# A minibinder for a Rachicladosporium SnoaL-like domain-containing protein

The binder covers a mostly helical surface at the C-terminal end of the target sequence, where methionine, isoleucine, leucine and proline side chains lie alongside two lysines. The target is a SnoaL-like domain-containing protein from Rachicladosporium, and the binder has 63 residues.

Target sequence: MPTAQAFVHDGNWDGETDGNQAMKFMGNYTRNYVDNRDFMKADAKIFDKWHTKDFVFQKSDGTRTSGADDTTKALQEVYAIFSGGHKHRPTSLACWEEKDGSITMFGHAKVYVGFEGHDKTITDDDGDKWNAVMEGGFRFWYVKDGSGVDGIKIKETRIYADPMPAIGYALKNGILSPKDLGLA

Starting binder: MLSFDEKLDILLRAIIRLLKEGDRKSAKKVYREMVEFAKDNPEQLKKAKRKYSDELEDFLKEV

Backbone model:
Amino acid sequence: MPTAQAFVHDGNWDGETDGNQAMKFMGNYTRNYVDNRDFMKADAKIFDKWHTKDFVFQKSDGTRTSGADDTTKALQEVYAIFSGGHKHRPTSLACWEEKDGSITMFGHAKVYVGFEGHDKTITDDDGDKWNAVMEGGFRFWYVKDGSGVDGIKIKETRIYADPMPAIGYALKNGILSPKDLGLA
Amino acid sequence: MLSFDEKLDILLRAIIRLLKEGDRKSAKKVYREMVEFAKDNPEQLKKAKRKYSDELEDFLKEV
């Protein structure tokens, strides 16, 4: 009996990834929702375009949120400190269809971040300048949904990133202080 | 919603990262800020530092 076939890709989104449903979706999601900060609008209709109603988001520290309101708040809190923006650049990706028709994706990405008012010494592949770069893995699960972009929606995201390059940069430059860590 | 102990852990991990990058001046700055932050909780600070004793051995002799 045949084993499951994975679509495997090295590097950034390109014409090869445009030929795979979940890869094309994730490229558009990364550009149009995550990197352009659409989650800052806190609009449930925008959220529902990409995610299932009961979408689950798990951060690197293992904390989880579910649904549009809690997840949007979590995304806003995670990215708020990056006053100079952020960009996710995939480096390695794989996805496959599960027996039940859902899709699983794994990947590794660089996450470039900016802090306004500070010298940017890191250059990405597009020539854009940044203050720090993190690396991490991620898992995505998708379901078929005719109302979704390209006929699918994300039902769960898990992030496995090392935040210390960005946190260290922020602490050494006075962008964060110890008492500012997690004040609520 | 980070606990005091979680904040100490993050600060120590950031110090270790700065040392790995070769930026000992910044590591010392962050260390001094951590000590001031934890000045009323010396036993909690001592316990947190022990978790990373291998990574911080030479650095702690200097501070």
């Amino acid at each position: 009996m045949p084993t499951a076939q994975a679509f495997v890709h090295d590097g950034n989104w390109d014409g090869e990834t445009d030929g795979n449903q979940a890869m094309k979706f994730m490229g558009n999601y990364t550009r149009n929702y995550v990197d352009n900060r659409d989650f800052m609008k806190a609009d449930a209709k925008i959220f529902d375009k990409w995610h299932t109603k009961d979408f689950v988001f798990q951060k690197s520290d293992g904390t989880r949120t579910s649904g549009a309101d809690d997840t949007t708040k979590a995304l806003q809190e995670v990215y708020a400190i990056f006053s100079g923006g952020h960009k996710h650049r995939p480096t390695s990706l794989a996805c496959w269809e599960e027996k039940d028709g859902s899709i699983t994706m794994f990947g590794h990405a660089k996450v470039y971040v900016g802090f306004e008012g500070h010298d940017k010494t890191i250059t990405d592949d597009d020539g854009d300048k940044w203050n720090a770069v993190m690396e991490g893995g991620f898992r995505f699960w998708y379901v078929k949904d005719g109302s979704g972009v390209d006929g699918i929606k994300i039902k769960e995201t898990r992030i496995y990133a090392d935040p210390m390059p960005a946190i260290g940069y922020a602490l050494k430059n006075g962008i964060l202080s110890p008492k500012d860590l997690g004040l609520a | 919603m980070l606990s005091f102990d979680e904040k100490l852990d993050i600060l120590l991990r950031a110090i270790i990262r700065l040392l790995k990058e070769g930026d000992r001046k910044s590591a010392k700055k962050v260390y001094r800020e951590m000590v001031e932050f934890a000045k009323d909780n010396p036993e909690q600070l001592k316990k947190a530092k022990r978790k990373y004793s291998d990574e911080l051995e030479d650095f702690l002799k200097e501070v």

At the start, binder helix 1 lies against target residues including Met164, Ile167, Leu171 and Leu181, while helix 2 meets target Leu171, Lys172, Pro178 and Lys179. All structures and binding effects here are computed predictions, not measurements. Each round mutates the best design so far and is compared with it.

## Round 1: p.Asp54Pro

Problem: What follows when proline replaces an aspartate in binder helix 3?

Solution: The mutation is predicted to be beneficial and is kept. Neither residue makes a lasting contact with the target, and proline usually disturbs helices, so the gain has no evident explanation.

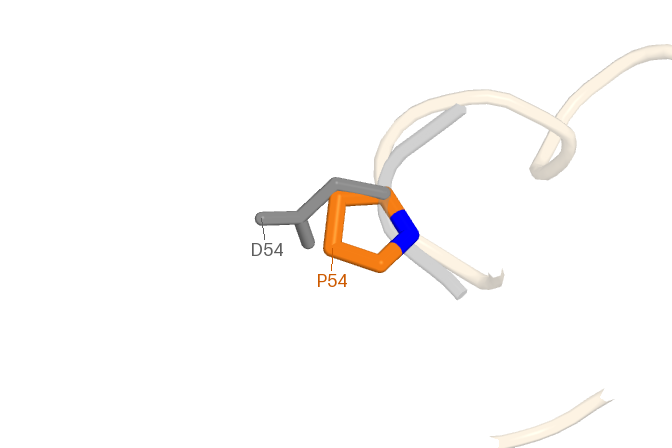
The p.Asp54Pro site, with the old side chain gray and the new one orange; target residues, blue in close-ups, are too distant to appear. Each close-up shows one of several predicted models, with close polar atoms joined by dashes; the text follows the consensus of the predictions, so the two can differ.

## Round 2: p.Ala14Tyr

Problem: How does the design respond to tyrosine in place of an alanine in helix 1?

Solution: It scores far below the best design so far, and alanine stays. Binder Ala14 only grazes target Met164, Ile167, Gly168 and Leu171, and with tyrosine the binder cannot be placed reliably. The ring probably needs more room than this close approach offers.

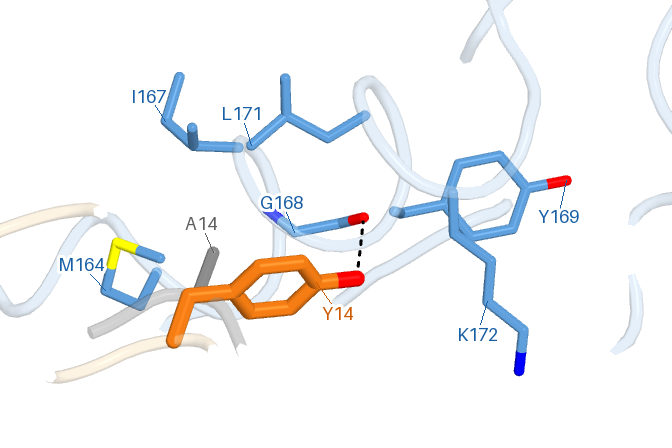
The p.Ala14Tyr site with target Met164, Ile167, Gly168 and Leu171 among its neighbours.

## Round 3: p.Met1Ser

Problem: Does it matter whether the binder begins with methionine or serine?

Solution: Serine scores far above methionine and is carried forward. Binder Met1 brushes target Gly182, whereas Ser1 has no persistent partner at this stage, so the contacts do not account for so large a gain.

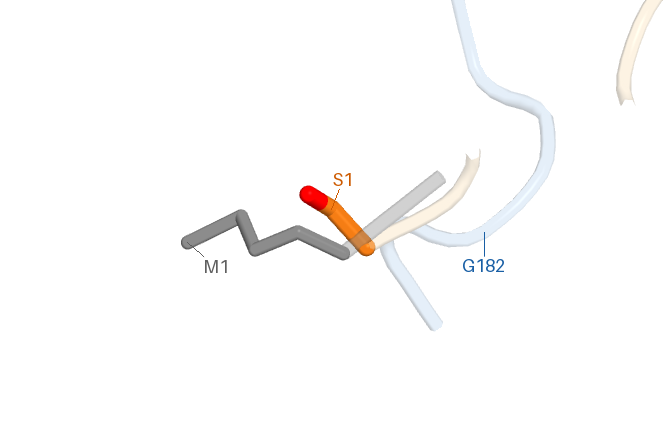
The p.Met1Ser site beside target Gly182.

## Round 4: p.Ser1Gln + p.Lys29Arg + p.Met34Arg

Problem: What is the effect of an N-terminal glutamine together with two new arginines in helix 2?

Solution: The set is predicted to be strongly deleterious and is dropped. Beforehand, binder Ser1 has no stable contact, Lys29 skims target Leu171, Lys172 and Gly174, and binder Met34 just reaches target Pro178. Afterwards, no dependable binding arrangement emerges, and the blame cannot be assigned to any one mutation.

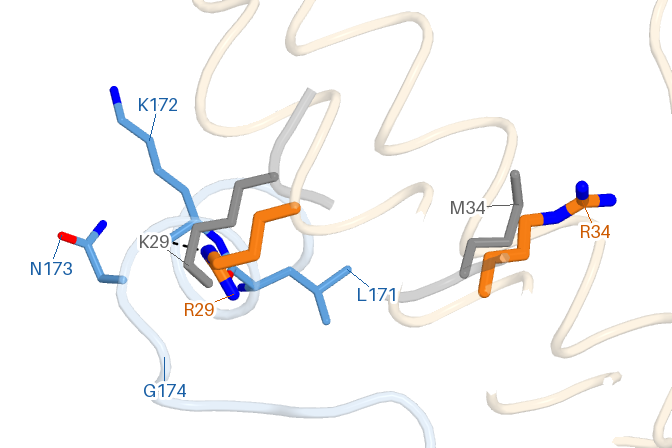
The p.Lys29Arg + p.Met34Arg sites with target Leu171, Lys172, Asn173 and Gly174.

## Round 5: p.Glu33Met

Problem: A glutamate in helix 2 becomes methionine. How does the variant compare?

Solution: It scores above the best design so far and replaces it. Binder Glu33 rests on target Pro178, while Met33 reaches both Pro178 and Leu171. A long nonpolar side chain plausibly suits these hydrophobic partners better than a carboxylate does. Contacts with target Lys172 also change: binder Lys29 gains a hydrogen bond to its backbone, Val30 gains contact and Leu18 loses it.

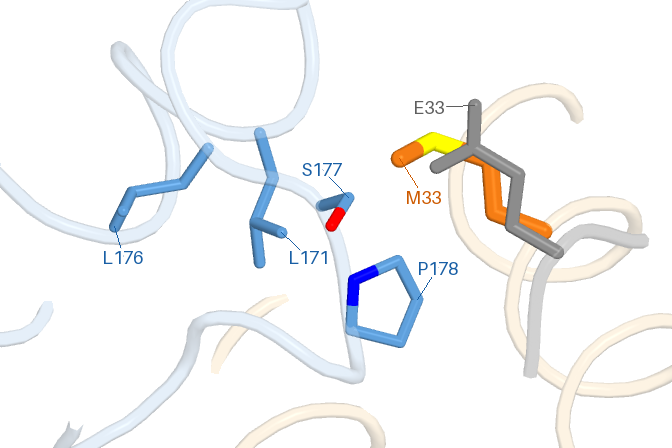
The p.Glu33Met site with target Leu171, Leu176, Ser177 and Pro178.

## Round 6: p.Lys7Asn

Problem: What happens when a lysine in helix 1 gives way to the shorter asparagine?

Solution: The design scores far below its parent and is discarded. By now, binder Lys7 hydrogen-bonds to the backbone of target Lys179 and leans on Leu181. With asparagine, the modelled placement becomes uncertain, perhaps because a short polar side chain can neither reach that backbone nor cover the leucine.

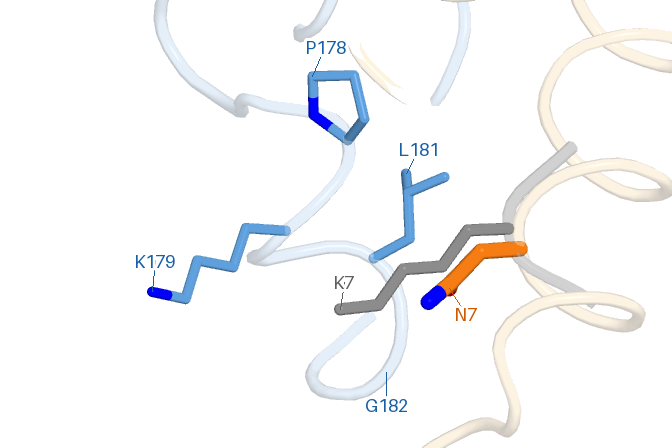
The p.Lys7Asn site with target Pro178, Lys179, Leu181 and Gly182.

## Round 7: p.Lys7Ile + p.Arg17Tyr + p.Lys20Asn

Problem: Three positive residues in helix 1 become uncharged. What is the result?

Solution: The combination is predicted to be beneficial, and all three mutations are kept. Binder Ile7 gives up lysine's hydrogen bond but nestles against target Pro178, Leu181 and Gly182. Binder Tyr17 covers target Met164 and Pro165, as arginine does, and position 20 has no steady partner either way.

Elsewhere, binder Ser1 gains a backbone-to-backbone hydrogen bond with target Ala184, binder Leu2 leaves target Gly182, and binder Ile10 and Leu11 leave target Leu181. Better nonpolar packing may contribute, but no single mutation can be credited.

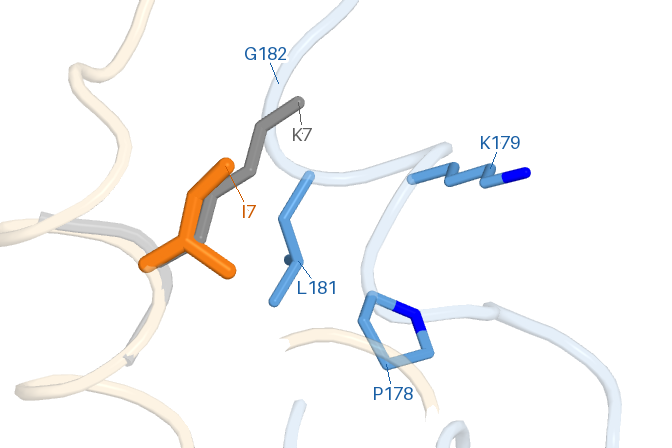
The p.Lys7Ile site with target Pro178, Lys179, Leu181 and Gly182.

## Round 8: p.Phe37Met

Problem: How does flexible methionine compare with phenylalanine in helix 2?

Solution: Methionine scores below phenylalanine, which stays. Binder Phe37 lies against target Pro178 and Lys179, whereas Met37 retains only Pro178. A flat aromatic face may cover proline better than a thin chain can.

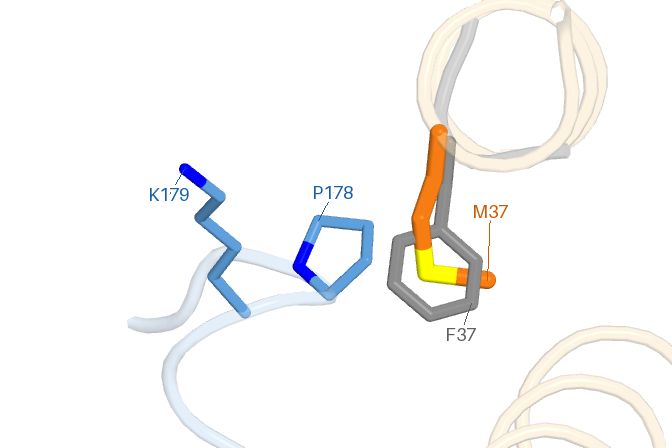
The p.Phe37Met site beside target Pro178 and Lys179.

## Round 9: p.Ile10Asp

Problem: What does exchanging an isoleucine in helix 1 for aspartate do?

Solution: The exchange is predicted to be strongly deleterious and is rejected. Binder Ile10 sits against target Ile167; with Asp10, the binder shifts and this position meets target Met164 instead. The likely cause is the cost of removing water from a charged group on a hydrophobic surface.

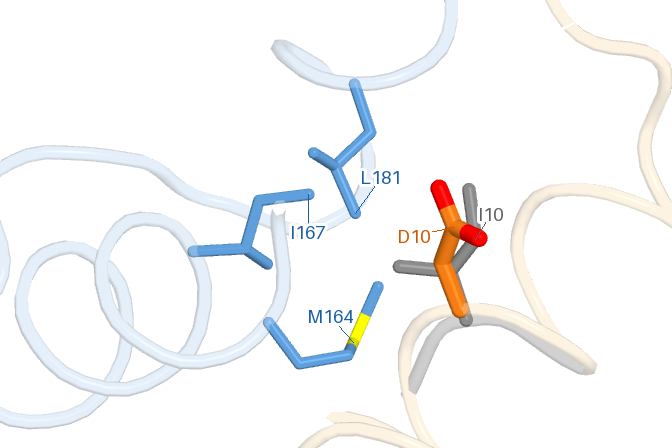
The p.Ile10Asp site with target Met164, Ile167 and Leu181.

## Round 10: p.Arg13Gln

Problem: Glutamine takes the place of an arginine in helix 1. How does the design fare?

Solution: The mutation is predicted to be neutral, and arginine is retained. Both side chains contact target Met164, and binder Leu11 regains target Leu181 in the variant. The positive charge at binder position 13 therefore seems dispensable.

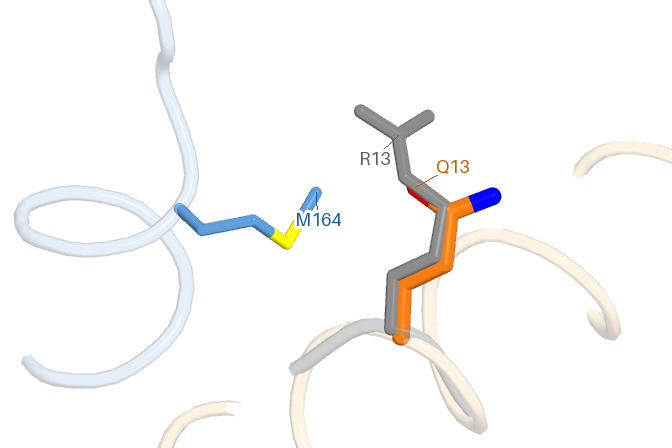
The p.Arg13Gln site beside target Met164.

## Round 11: p.Lys29Ala

Problem: What comes of trimming a lysine in helix 2 to alanine?

Solution: The variant scores below the best design so far and is set aside. Binder Lys29 lies along target Lys172 and hydrogen-bonds to its backbone. Alanine makes neither contact, which probably explains the decline.

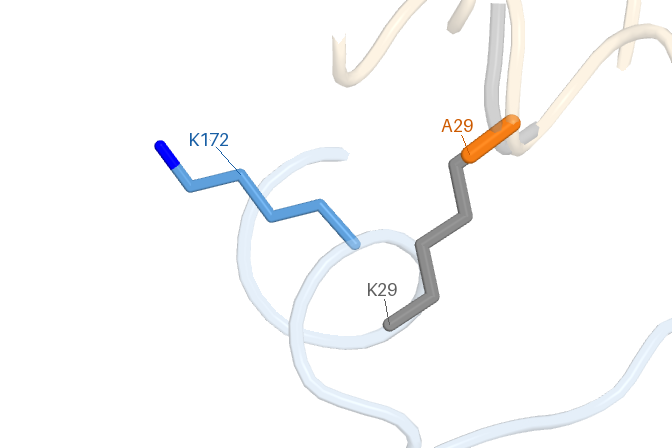
The p.Lys29Ala site beside target Lys172.

## Round 12: p.Tyr17Leu

Problem: How does leucine perform in place of the tyrosine in helix 1?

Solution: Leucine scores far below tyrosine and is not adopted. Both touch target Met164 and Pro165, although binder Ile10 switches from target Ile167 to Met164, and binder Leu18 regains target Lys172. These contacts do not clearly explain the size of the drop. Tyrosine and the earlier arginine both have long reach and a planar group, which may matter here.

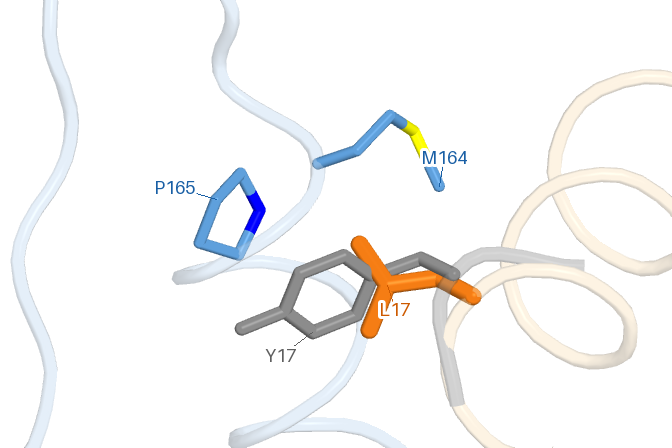
The p.Tyr17Leu site beside target Met164 and Pro165.

## Round 13: p.Ile7Asp + p.Arg32Tyr + p.Asp40Glu

Problem: Helix 1, helix 2 and a loop each receive one mutation. What is their joint effect?

Solution: Together they are predicted to be deleterious, and none is kept. Of the target residues that binder Ile7 meets, Asp7 holds Leu181 but loses Pro178 and Gly182, while binder Ile10 and Leu11 return to target Leu181. Binder positions 32 and 40 form no lasting target contact before or after. Aspartate is thus the likeliest cause, though it is not tested alone.

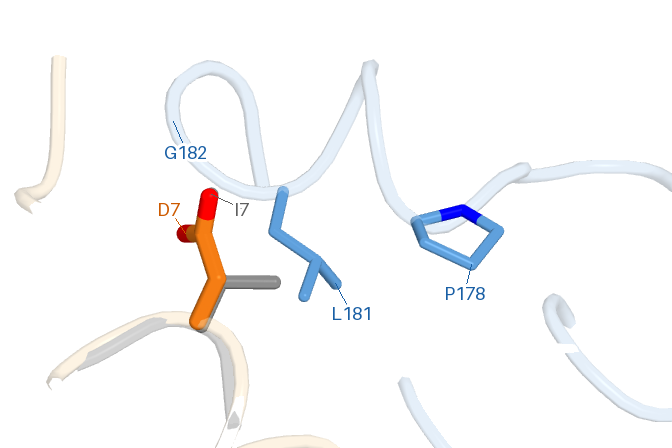
The p.Ile7Asp site with target Pro178, Leu181 and Gly182.

## Round 14: p.Ala14Val

Problem: What happens when alanine at binder position 14 grows to valine?

Solution: The design scores below its parent, so alanine remains. Binder Ala14 lightly touches target Met164, Gly168 and Leu171, while Val14 presses on Ile167 and Leu171. Closer contact need not help: the loss with valine and the larger one with tyrosine suggest a space suited to a small residue.

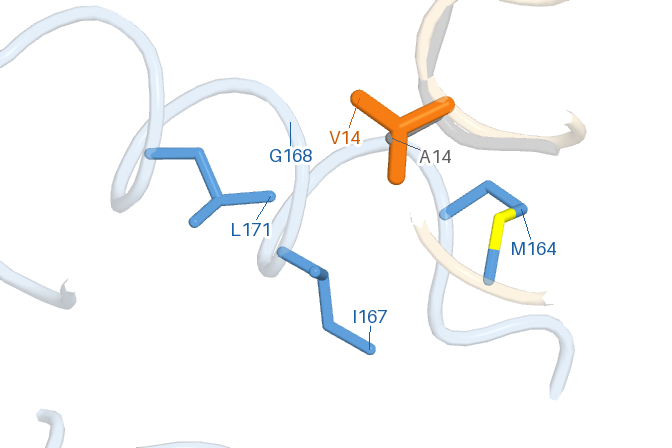
The p.Ala14Val site with target Met164, Ile167, Gly168 and Leu171.

## Round 15: p.Asp23Tyr

Problem: An aspartate in the loop between helices 1 and 2 becomes tyrosine. What follows?

Solution: This mutation is predicted to be strongly deleterious and is dropped. Binder Asp23 forms a salt bridge with target Lys172, and the tyrosine variant yields no trustworthy model of the complex. The charge pair, which tyrosine cannot supply, probably helps hold the binder in position.

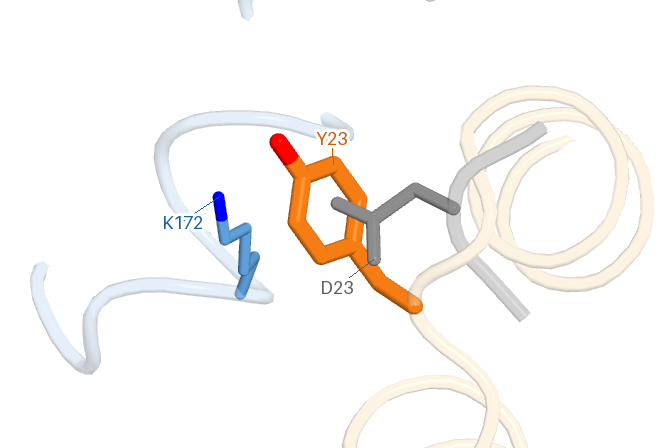
The p.Asp23Tyr site beside target Lys172.

## Round 16: p.Phe37Trp

Problem: How does tryptophan compare with phenylalanine at binder position 37?

Solution: The two score about level, and phenylalanine stays. Like methionine, binder Trp37 keeps target Pro178 and loses Lys179. Since only methionine is predicted to be deleterious, an aromatic ring against the proline appears more important than the lysine contact.

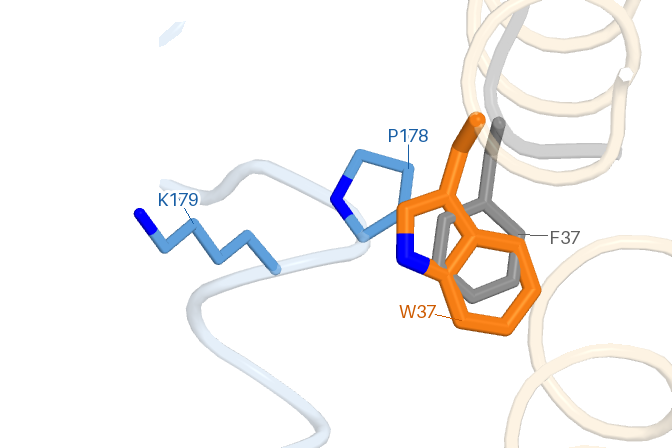
The p.Phe37Trp site beside target Pro178 and Lys179.

## Round 17: p.Met33Ser

Problem: What is the effect of serine in place of methionine at binder position 33?

Solution: Serine scores below methionine and is not kept. Both contact target Pro178, but small, polar serine presumably covers it less well. Binder Ser1 also loses its hydrogen bond to target Ala184, while binder Ile10 and Leu11 regain target Leu181, so the effect may not be purely local.

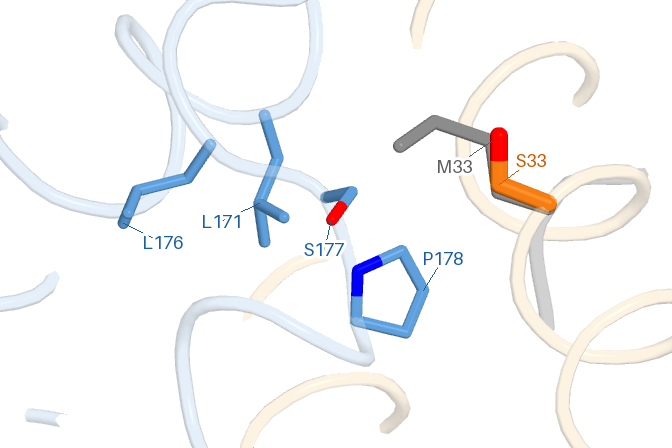
The p.Met33Ser site with target Leu171, Leu176, Ser177 and Pro178.

## The final design

The best design overall comes from round 7 and carries p.Met1Ser + p.Lys7Ile + p.Arg17Tyr + p.Lys20Asn + p.Glu33Met + p.Asp54Pro. It scores far above the starting binder, and its interface is predicted with confidence.

Final binder: SLSFDEILDILLRAIIYLLNEGDRKSAKKVYRMMVEFAKDNPEQLKKAKRKYSPELEDFLKEV

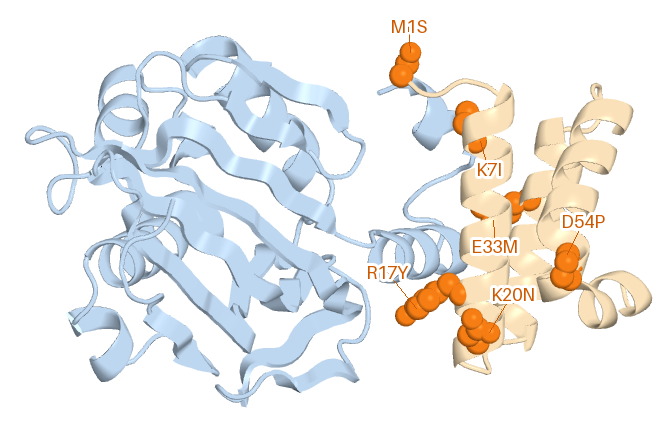
The whole final complex, with the target pale blue, the binder pale orange and side chains that differ from the start as orange spheres.

## What this target wants from a binder

The predictions favor a largely nonpolar face built from two helices. On binder helix 1, that means isoleucine at position 7 against target Pro178 and Leu181, isoleucine at 10 against target Ile167, a small alanine at 14, and tyrosine at 17 over target Met164 and Pro165. Binder position 13 accepts arginine or glutamine. On helix 2, methionine at 33 and an aromatic ring at 37 are favored around target Pro178.

The favored polar contacts centre on target Lys172, whose side chain pairs with binder Asp23 and whose backbone bonds to binder Lys29. Binder Ser1 and Pro54 are also preferred, for reasons the contacts leave unclear.

The predictions argue against short polar or acidic residues at binder position 7, aspartate at 10, added bulk at 14, leucine at 17, glutamate or serine at 33, methionine at 37, and the removal of either polar partner of target Lys172.